Scientist: The target is the putative toxin RelE1 from Nitrosotenuis: MFEVNAKNSVLKFIKKTDSKTRQRLKDIIITLKDNPVPARIYDVANLKGFDSTYRLRIGSLRLVYDVFWVDKKILLHKIETRESVYESM

The starting nanobody, numbered sequentially along its chain, is: DVQLVESGGGSVQAGGSLRLSCAASGRNLNDYDIAWFRQAPGKEREFVVAIDWSTGRTSYADSVKGRFTISVDNAKDTVYLQMNSLKPEDTAVYYCAAIRRGRGYGSGSSYWGLGTQVTVSS

How does it sit?

Colleague: Its framework and CDR2 cover the target's Trp69 and Val70, while CDR3 reaches the target's Asp51. All structures and outcomes here are model predictions, unconfirmed by experiment.

Scientist: The first trial makes p.Ile99Tyr and p.Tyr105Lys in CDR3. Ile99 rests on target Trp69, and Tyr105 on target Leu47, Thr53, Val64 and His77. Does predicted binding rise?

Colleague: It does, and this becomes the running best. The pose shifts: Tyr99 touches target Asp51, Ser52 and Trp69, while Lys105 only grazes target Gly49. The broader aromatic contact may help, though neither edit is isolated.

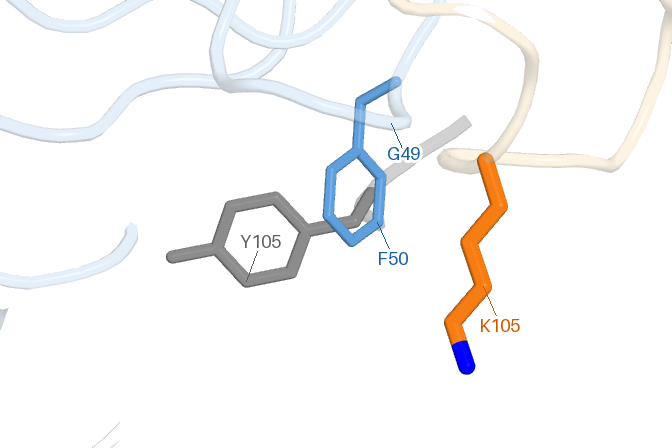
p.Tyr105Lys near target Gly49 and Phe50, old binder overlaid on the new pose, with the old side chain gray, the new orange and the target blue. Throughout, dashed lines are the polar contacts of just the one model drawn; the discussion ignores those that don't recur across predictions.

Scientist: With p.Asp33Trp and p.Gly108Met, would it hold more firmly? CDR1's Asp33 touches target Val70, and Gly108 skims the target's Asp51 loop.

Colleague: No, far less firmly in the model, which finds no reliable pose. Either larger side chain might crowd the interface.

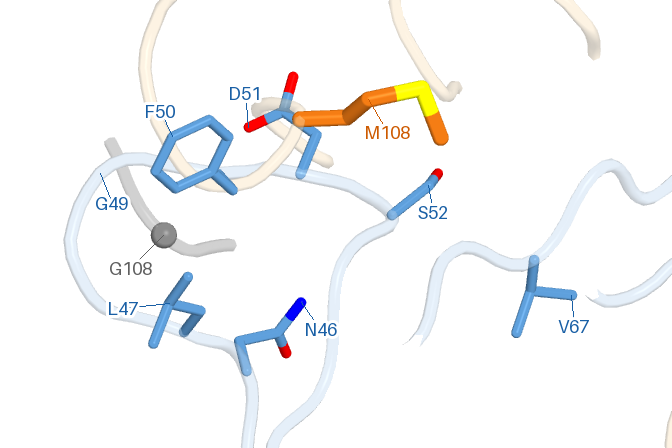
p.Gly108Met by target Gly49, Phe50 and Asp51, overlaid on the earlier pose.

Scientist: Assume p.Ala50Val and p.Gly106Leu. Ala50 sits against target Trp69 and Val70, and Gly106 shares a backbone hydrogen bond with target Gly49. Is binding predicted to drop?

Colleague: Yes, sharply, with no convincing placement. Branched valine may not fit alanine's space, but leucine could equally be responsible.

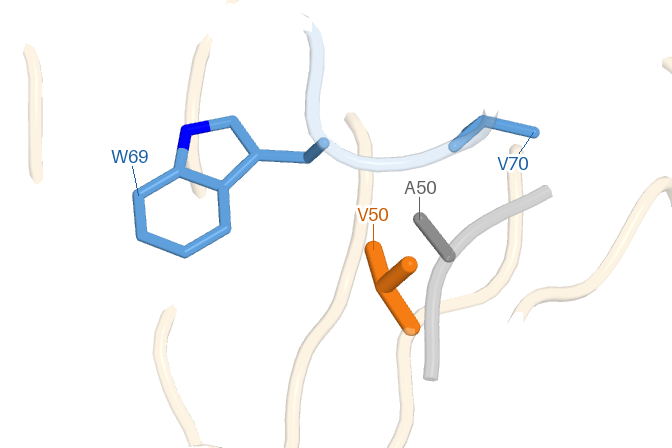
p.Ala50Val beside target Trp69 and Val70.

Scientist: Say we make p.Ser59Gly and p.Gly108Thr. Ser59 hydrogen-bonds to the target's Trp69 backbone and touches its Val70 and Lys72; Gly108 still skims the loop. Gain, loss or no change?

Colleague: A predicted gain, so both edits stay. Gly59 loses the hydrogen bond and barely meets the target, and Thr108 only brushes target Gly49, Phe50 and Asp51. The contacts don't explain it.

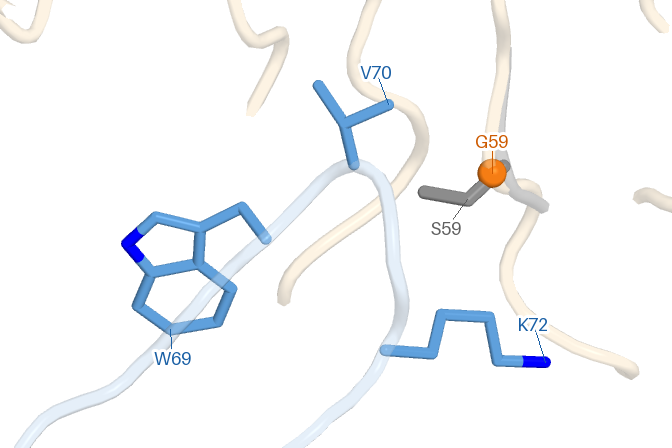
p.Ser59Gly beside target Trp69, Val70 and Lys72.

Scientist: Arg57 lies on target Val70 and salt-bridges target Asp71, while Ser109 grazes target Asp51. Do p.Arg57Leu and p.Ser109Phe weaken predicted binding?

Colleague: Yes, greatly, leaving no dependable pose. Leucine cannot form that salt bridge, a plausible cause, though phenylalanine may contribute.

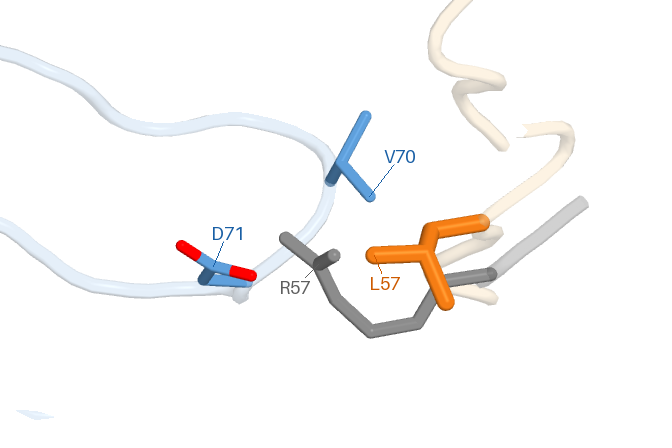
p.Arg57Leu beside target Val70 and Asp71.

Scientist: Do p.Gly106Thr and p.Ser109Met raise binding? Gly106 now has no stable contact, and Ser109 remains at the edge of target Asp51.

Colleague: They do in the prediction, giving a new running best. Thr106 packs against Asp66 and Phe68 on a target strand, while Met109 stays peripheral. Threonine's small, branched side chain may anchor CDR3.

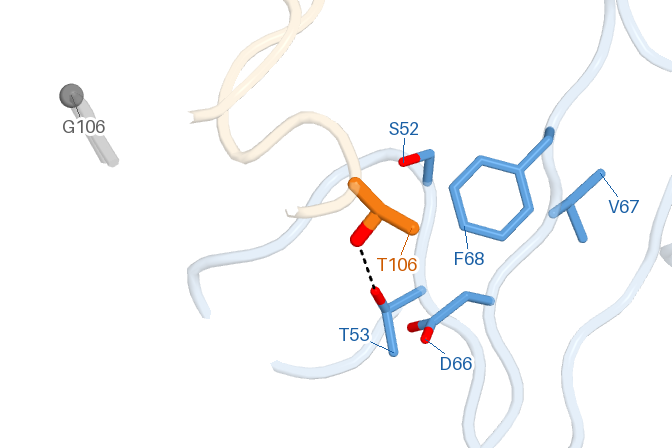
p.Gly106Thr near target Asp66 and Phe68, old binder overlaid on the new pose.

Scientist: Would p.Thr108Ala and p.Ser110Phe tighten the hold? Thr108 now rests on target Phe50, and Ser110 hydrogen-bonds to target Asp51 through backbone and side chain.

Colleague: No, the modelled hold is much looser. Ala108 leaves Phe50, and Phe110 touches Asp51 without hydrogen bonds. The binder's Tyr99 also loses Asp51 and its Thr106 leaves the strand, suggesting that these CDR3 contacts depend on one another.

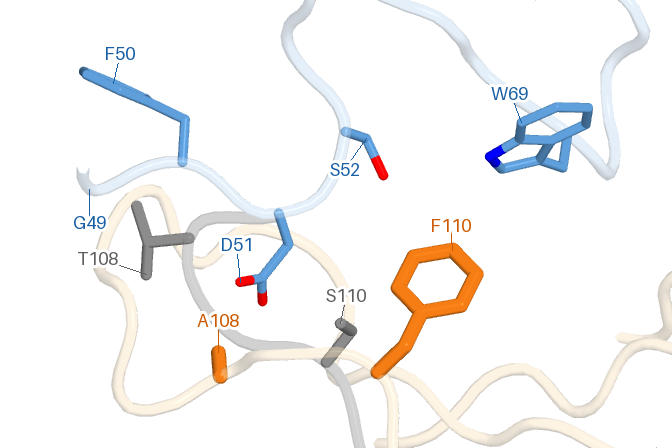
p.Ser110Phe and p.Thr108Ala near target Phe50, Asp51 and Trp69.

Scientist: Assume p.Asp52Met and p.Ser110Asp. The binder's Asp52 hardly touches target Val70, and Ser110 holds target Asp51. Is a drop predicted?

Colleague: Yes, a large one, without a trustworthy pose. Asp110 would put one negative charge beside another, although repulsion needn't be the only problem.

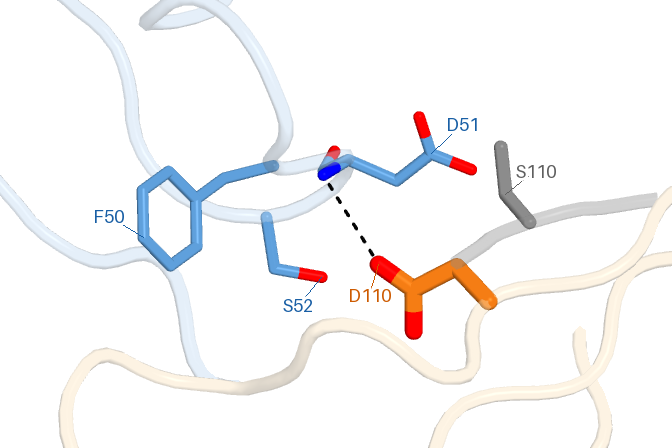
p.Ser110Asp near target Phe50, Asp51 and Ser52.

Scientist: Say we make p.Asp52Gly alone, at that faint contact with target Val70. Gain, loss or neither?

Colleague: A large predicted loss. Gly52 still grazes Val70, but binder Thr106 leaves the strand and binder Ser107 loses its backbone bond to target Asp51. Perhaps the aspartate supports the binder's loop shapes.

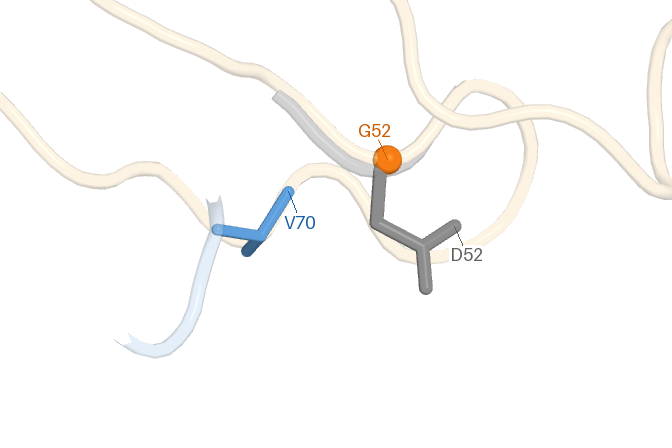
p.Asp52Gly beside target Val70.

Scientist: Met109 only brushes target Asp51. Does p.Met109Arg weaken binding?

Colleague: No, it's predicted to strengthen it, and it joins the running best. Arg109 also only brushes Asp51. Longer-range charge attraction could help, but no salt bridge appears.

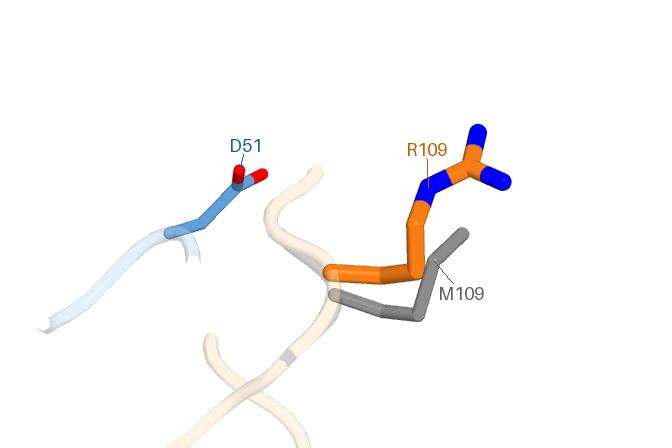
p.Met109Arg beside target Asp51.

Scientist: Do p.Arg109Asn and p.Ser110His raise binding? Arg109 is near target Asp51, and Ser110 bonds to it.

Colleague: They don't; predicted binding falls steeply. Asn109 stays marginal, His110 makes no lasting contact, and the binder's Thr106 and Ser107 lose the same contacts again. Losing either the charge or the hydroxyl could matter.

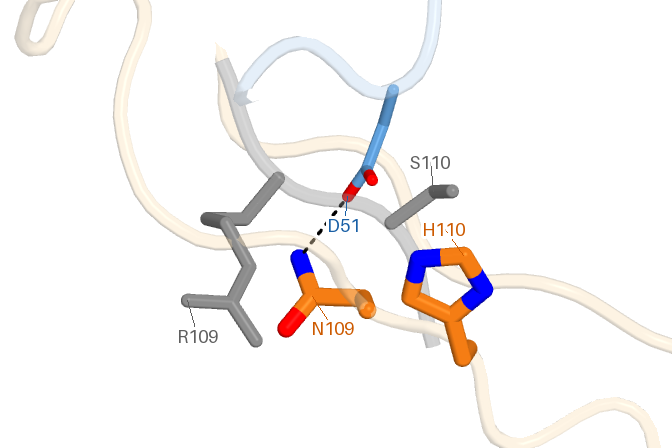
p.Ser110His and p.Arg109Asn near target Asp51, old binder overlaid on the new pose.

Scientist: Would p.Arg57Tyr with p.Gly59Ala hold more firmly? Arg57 pairs with target Asp71, and Gly59 skims target Val70 and Lys72.

Colleague: No, far less firmly, by prediction, and the placement is uncertain. Tyrosine lacks the charge for that pairing, but alanine's share is unknown.

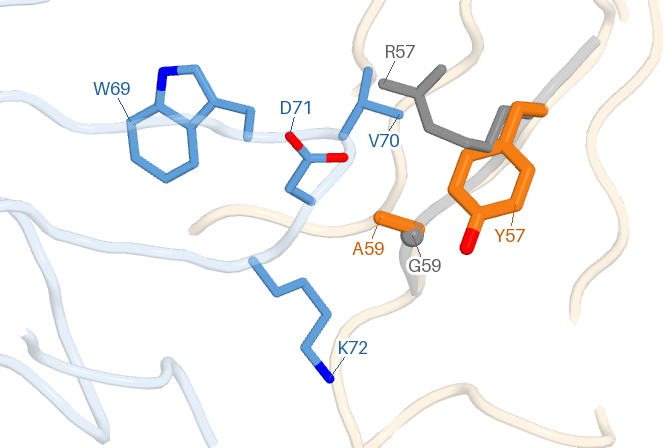
p.Arg57Tyr and p.Gly59Ala near target Val70, Asp71 and Lys72, overlaid on the earlier pose.

Scientist: Assume just p.Gly59Met, at that light contact with target Val70 and Lys72. Is binding predicted to drop?

Colleague: Yes, heavily, and no credible pose emerges. Serine fits here in earlier designs, so there may be room only for something small.

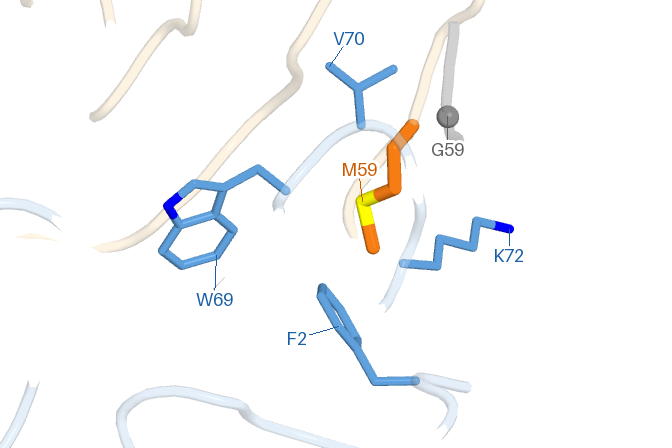
p.Gly59Met near target Trp69, Val70 and Lys72.

Scientist: Say we make p.Arg57Lys and p.Thr106Gly. Arg57 contacts target Val70 and Asp71, and Thr106 target Asp66 and Phe68. Which way does it go?

Colleague: A predicted loss, though a less severe one. Lys57 keeps both the packing and the salt bridge, while Gly106 barely reaches the target. That points toward the missing threonine without proving it.

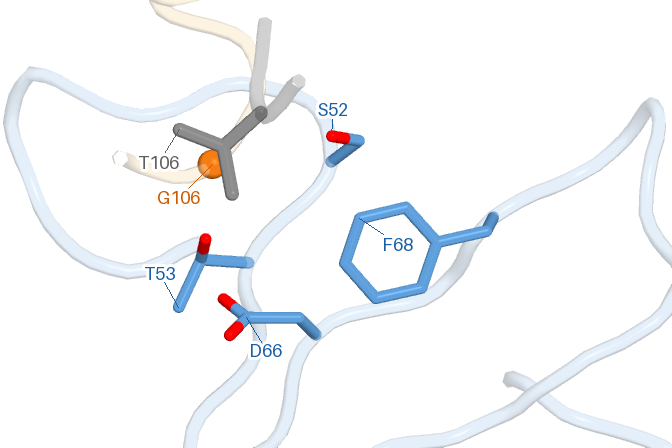
p.Thr106Gly near target Asp66 and Phe68.

Scientist: Gly59 still skims target Val70 and Lys72. Does p.Gly59Val weaken binding?

Colleague: Yes, the predicted loss is large, with no reliable pose. Valine is shorter than methionine but branches near the backbone, again suggesting little room.

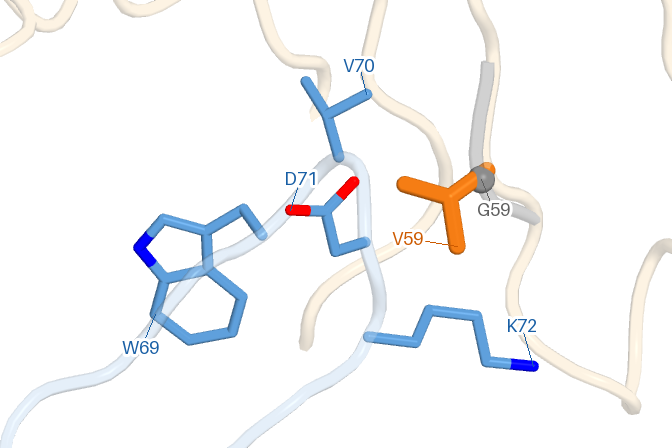
p.Gly59Val near target Trp69, Val70 and Lys72, overlaid on the earlier pose.

Scientist: Asp33 rests on target Val70. Does p.Asp33Pro raise binding?

Colleague: It doesn't; modelled binding is much lower. Pro33 barely reaches Val70. The binder's Arg100 gains a bond to target Ser52, and its Arg103 reaches target Asp66 and His77, but the Thr106 packing and Ser107 bond to Asp51 disappear. Rigid proline may indirectly rearrange CDR3.

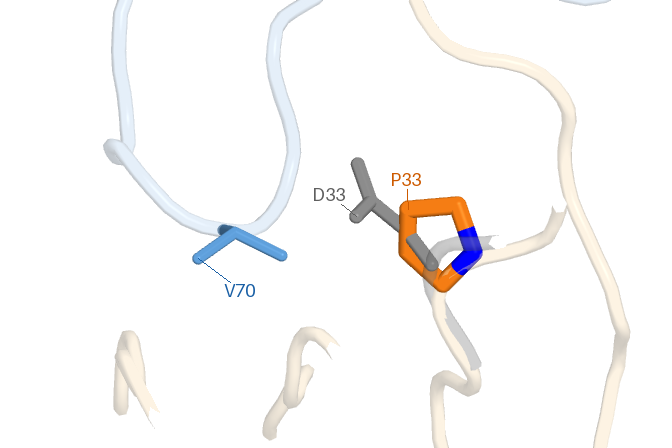
p.Asp33Pro beside target Val70.

Scientist: Would p.Ser110Leu, replacing the serine bonded to target Asp51, give a firmer hold?

Colleague: No, a far weaker one is predicted. Leu110 keeps only the backbone bond. Binder Arg109 gains one to Asp51, yet Thr106 and Ser107 slip again. This single edit suggests serine's small size and hydroxyl help seat CDR3.

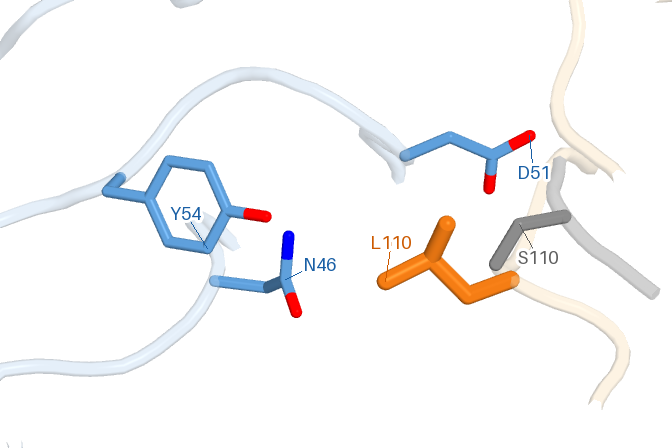
p.Ser110Leu near target Asn46, Asp51 and Tyr54.

Scientist: Which design is best overall?

Colleague: The one carrying p.Ser59Gly, p.Ile99Tyr, p.Tyr105Lys, p.Gly106Thr, p.Gly108Thr and p.Ser109Arg. It has a confidently modelled interface and is predicted to bind far better than the start: DVQLVESGGGSVQAGGSLRLSCAASGRNLNDYDIAWFRQAPGKEREFVVAIDWSTGRTGYADSVKGRFTISVDNAKDTVYLQMNSLKPEDTAVYYCAAYRRGRGKTSTRSYWGLGTQVTVSS

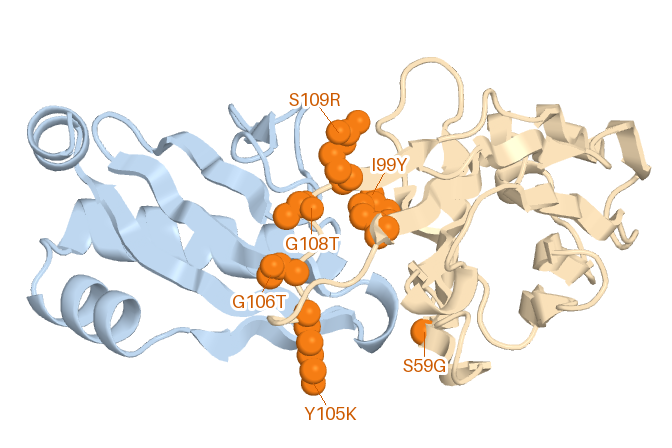
The final complex, target pale blue and binder pale orange, with side chains that differ from the start as orange spheres.

Scientist: What does this target want from a binder?

Colleague: The predictions favor hydrophobic cover for its Trp69, from binder Phe37, Phe47, Ala50 and Tyr99, and a positive residue at binder position 57 facing its Asp71. In the framework, Glu44 hydrogen-bonds to the target's Asn35, Ala39 and Arg40, and Asp62 pairs with its Lys72, though neither is varied.

In CDR3, they favor small polar residues: Thr106 against target Asp66 and Phe68, Thr108 against target Phe50, and Ser107 and Ser110 bonding to target Asp51, with positive Arg109 nearby.

They disfavor bulk at binder positions 59 and 110, and replacing the binder's Asp33 or Asp52. A residue that scarcely touches the target can still be costly to change.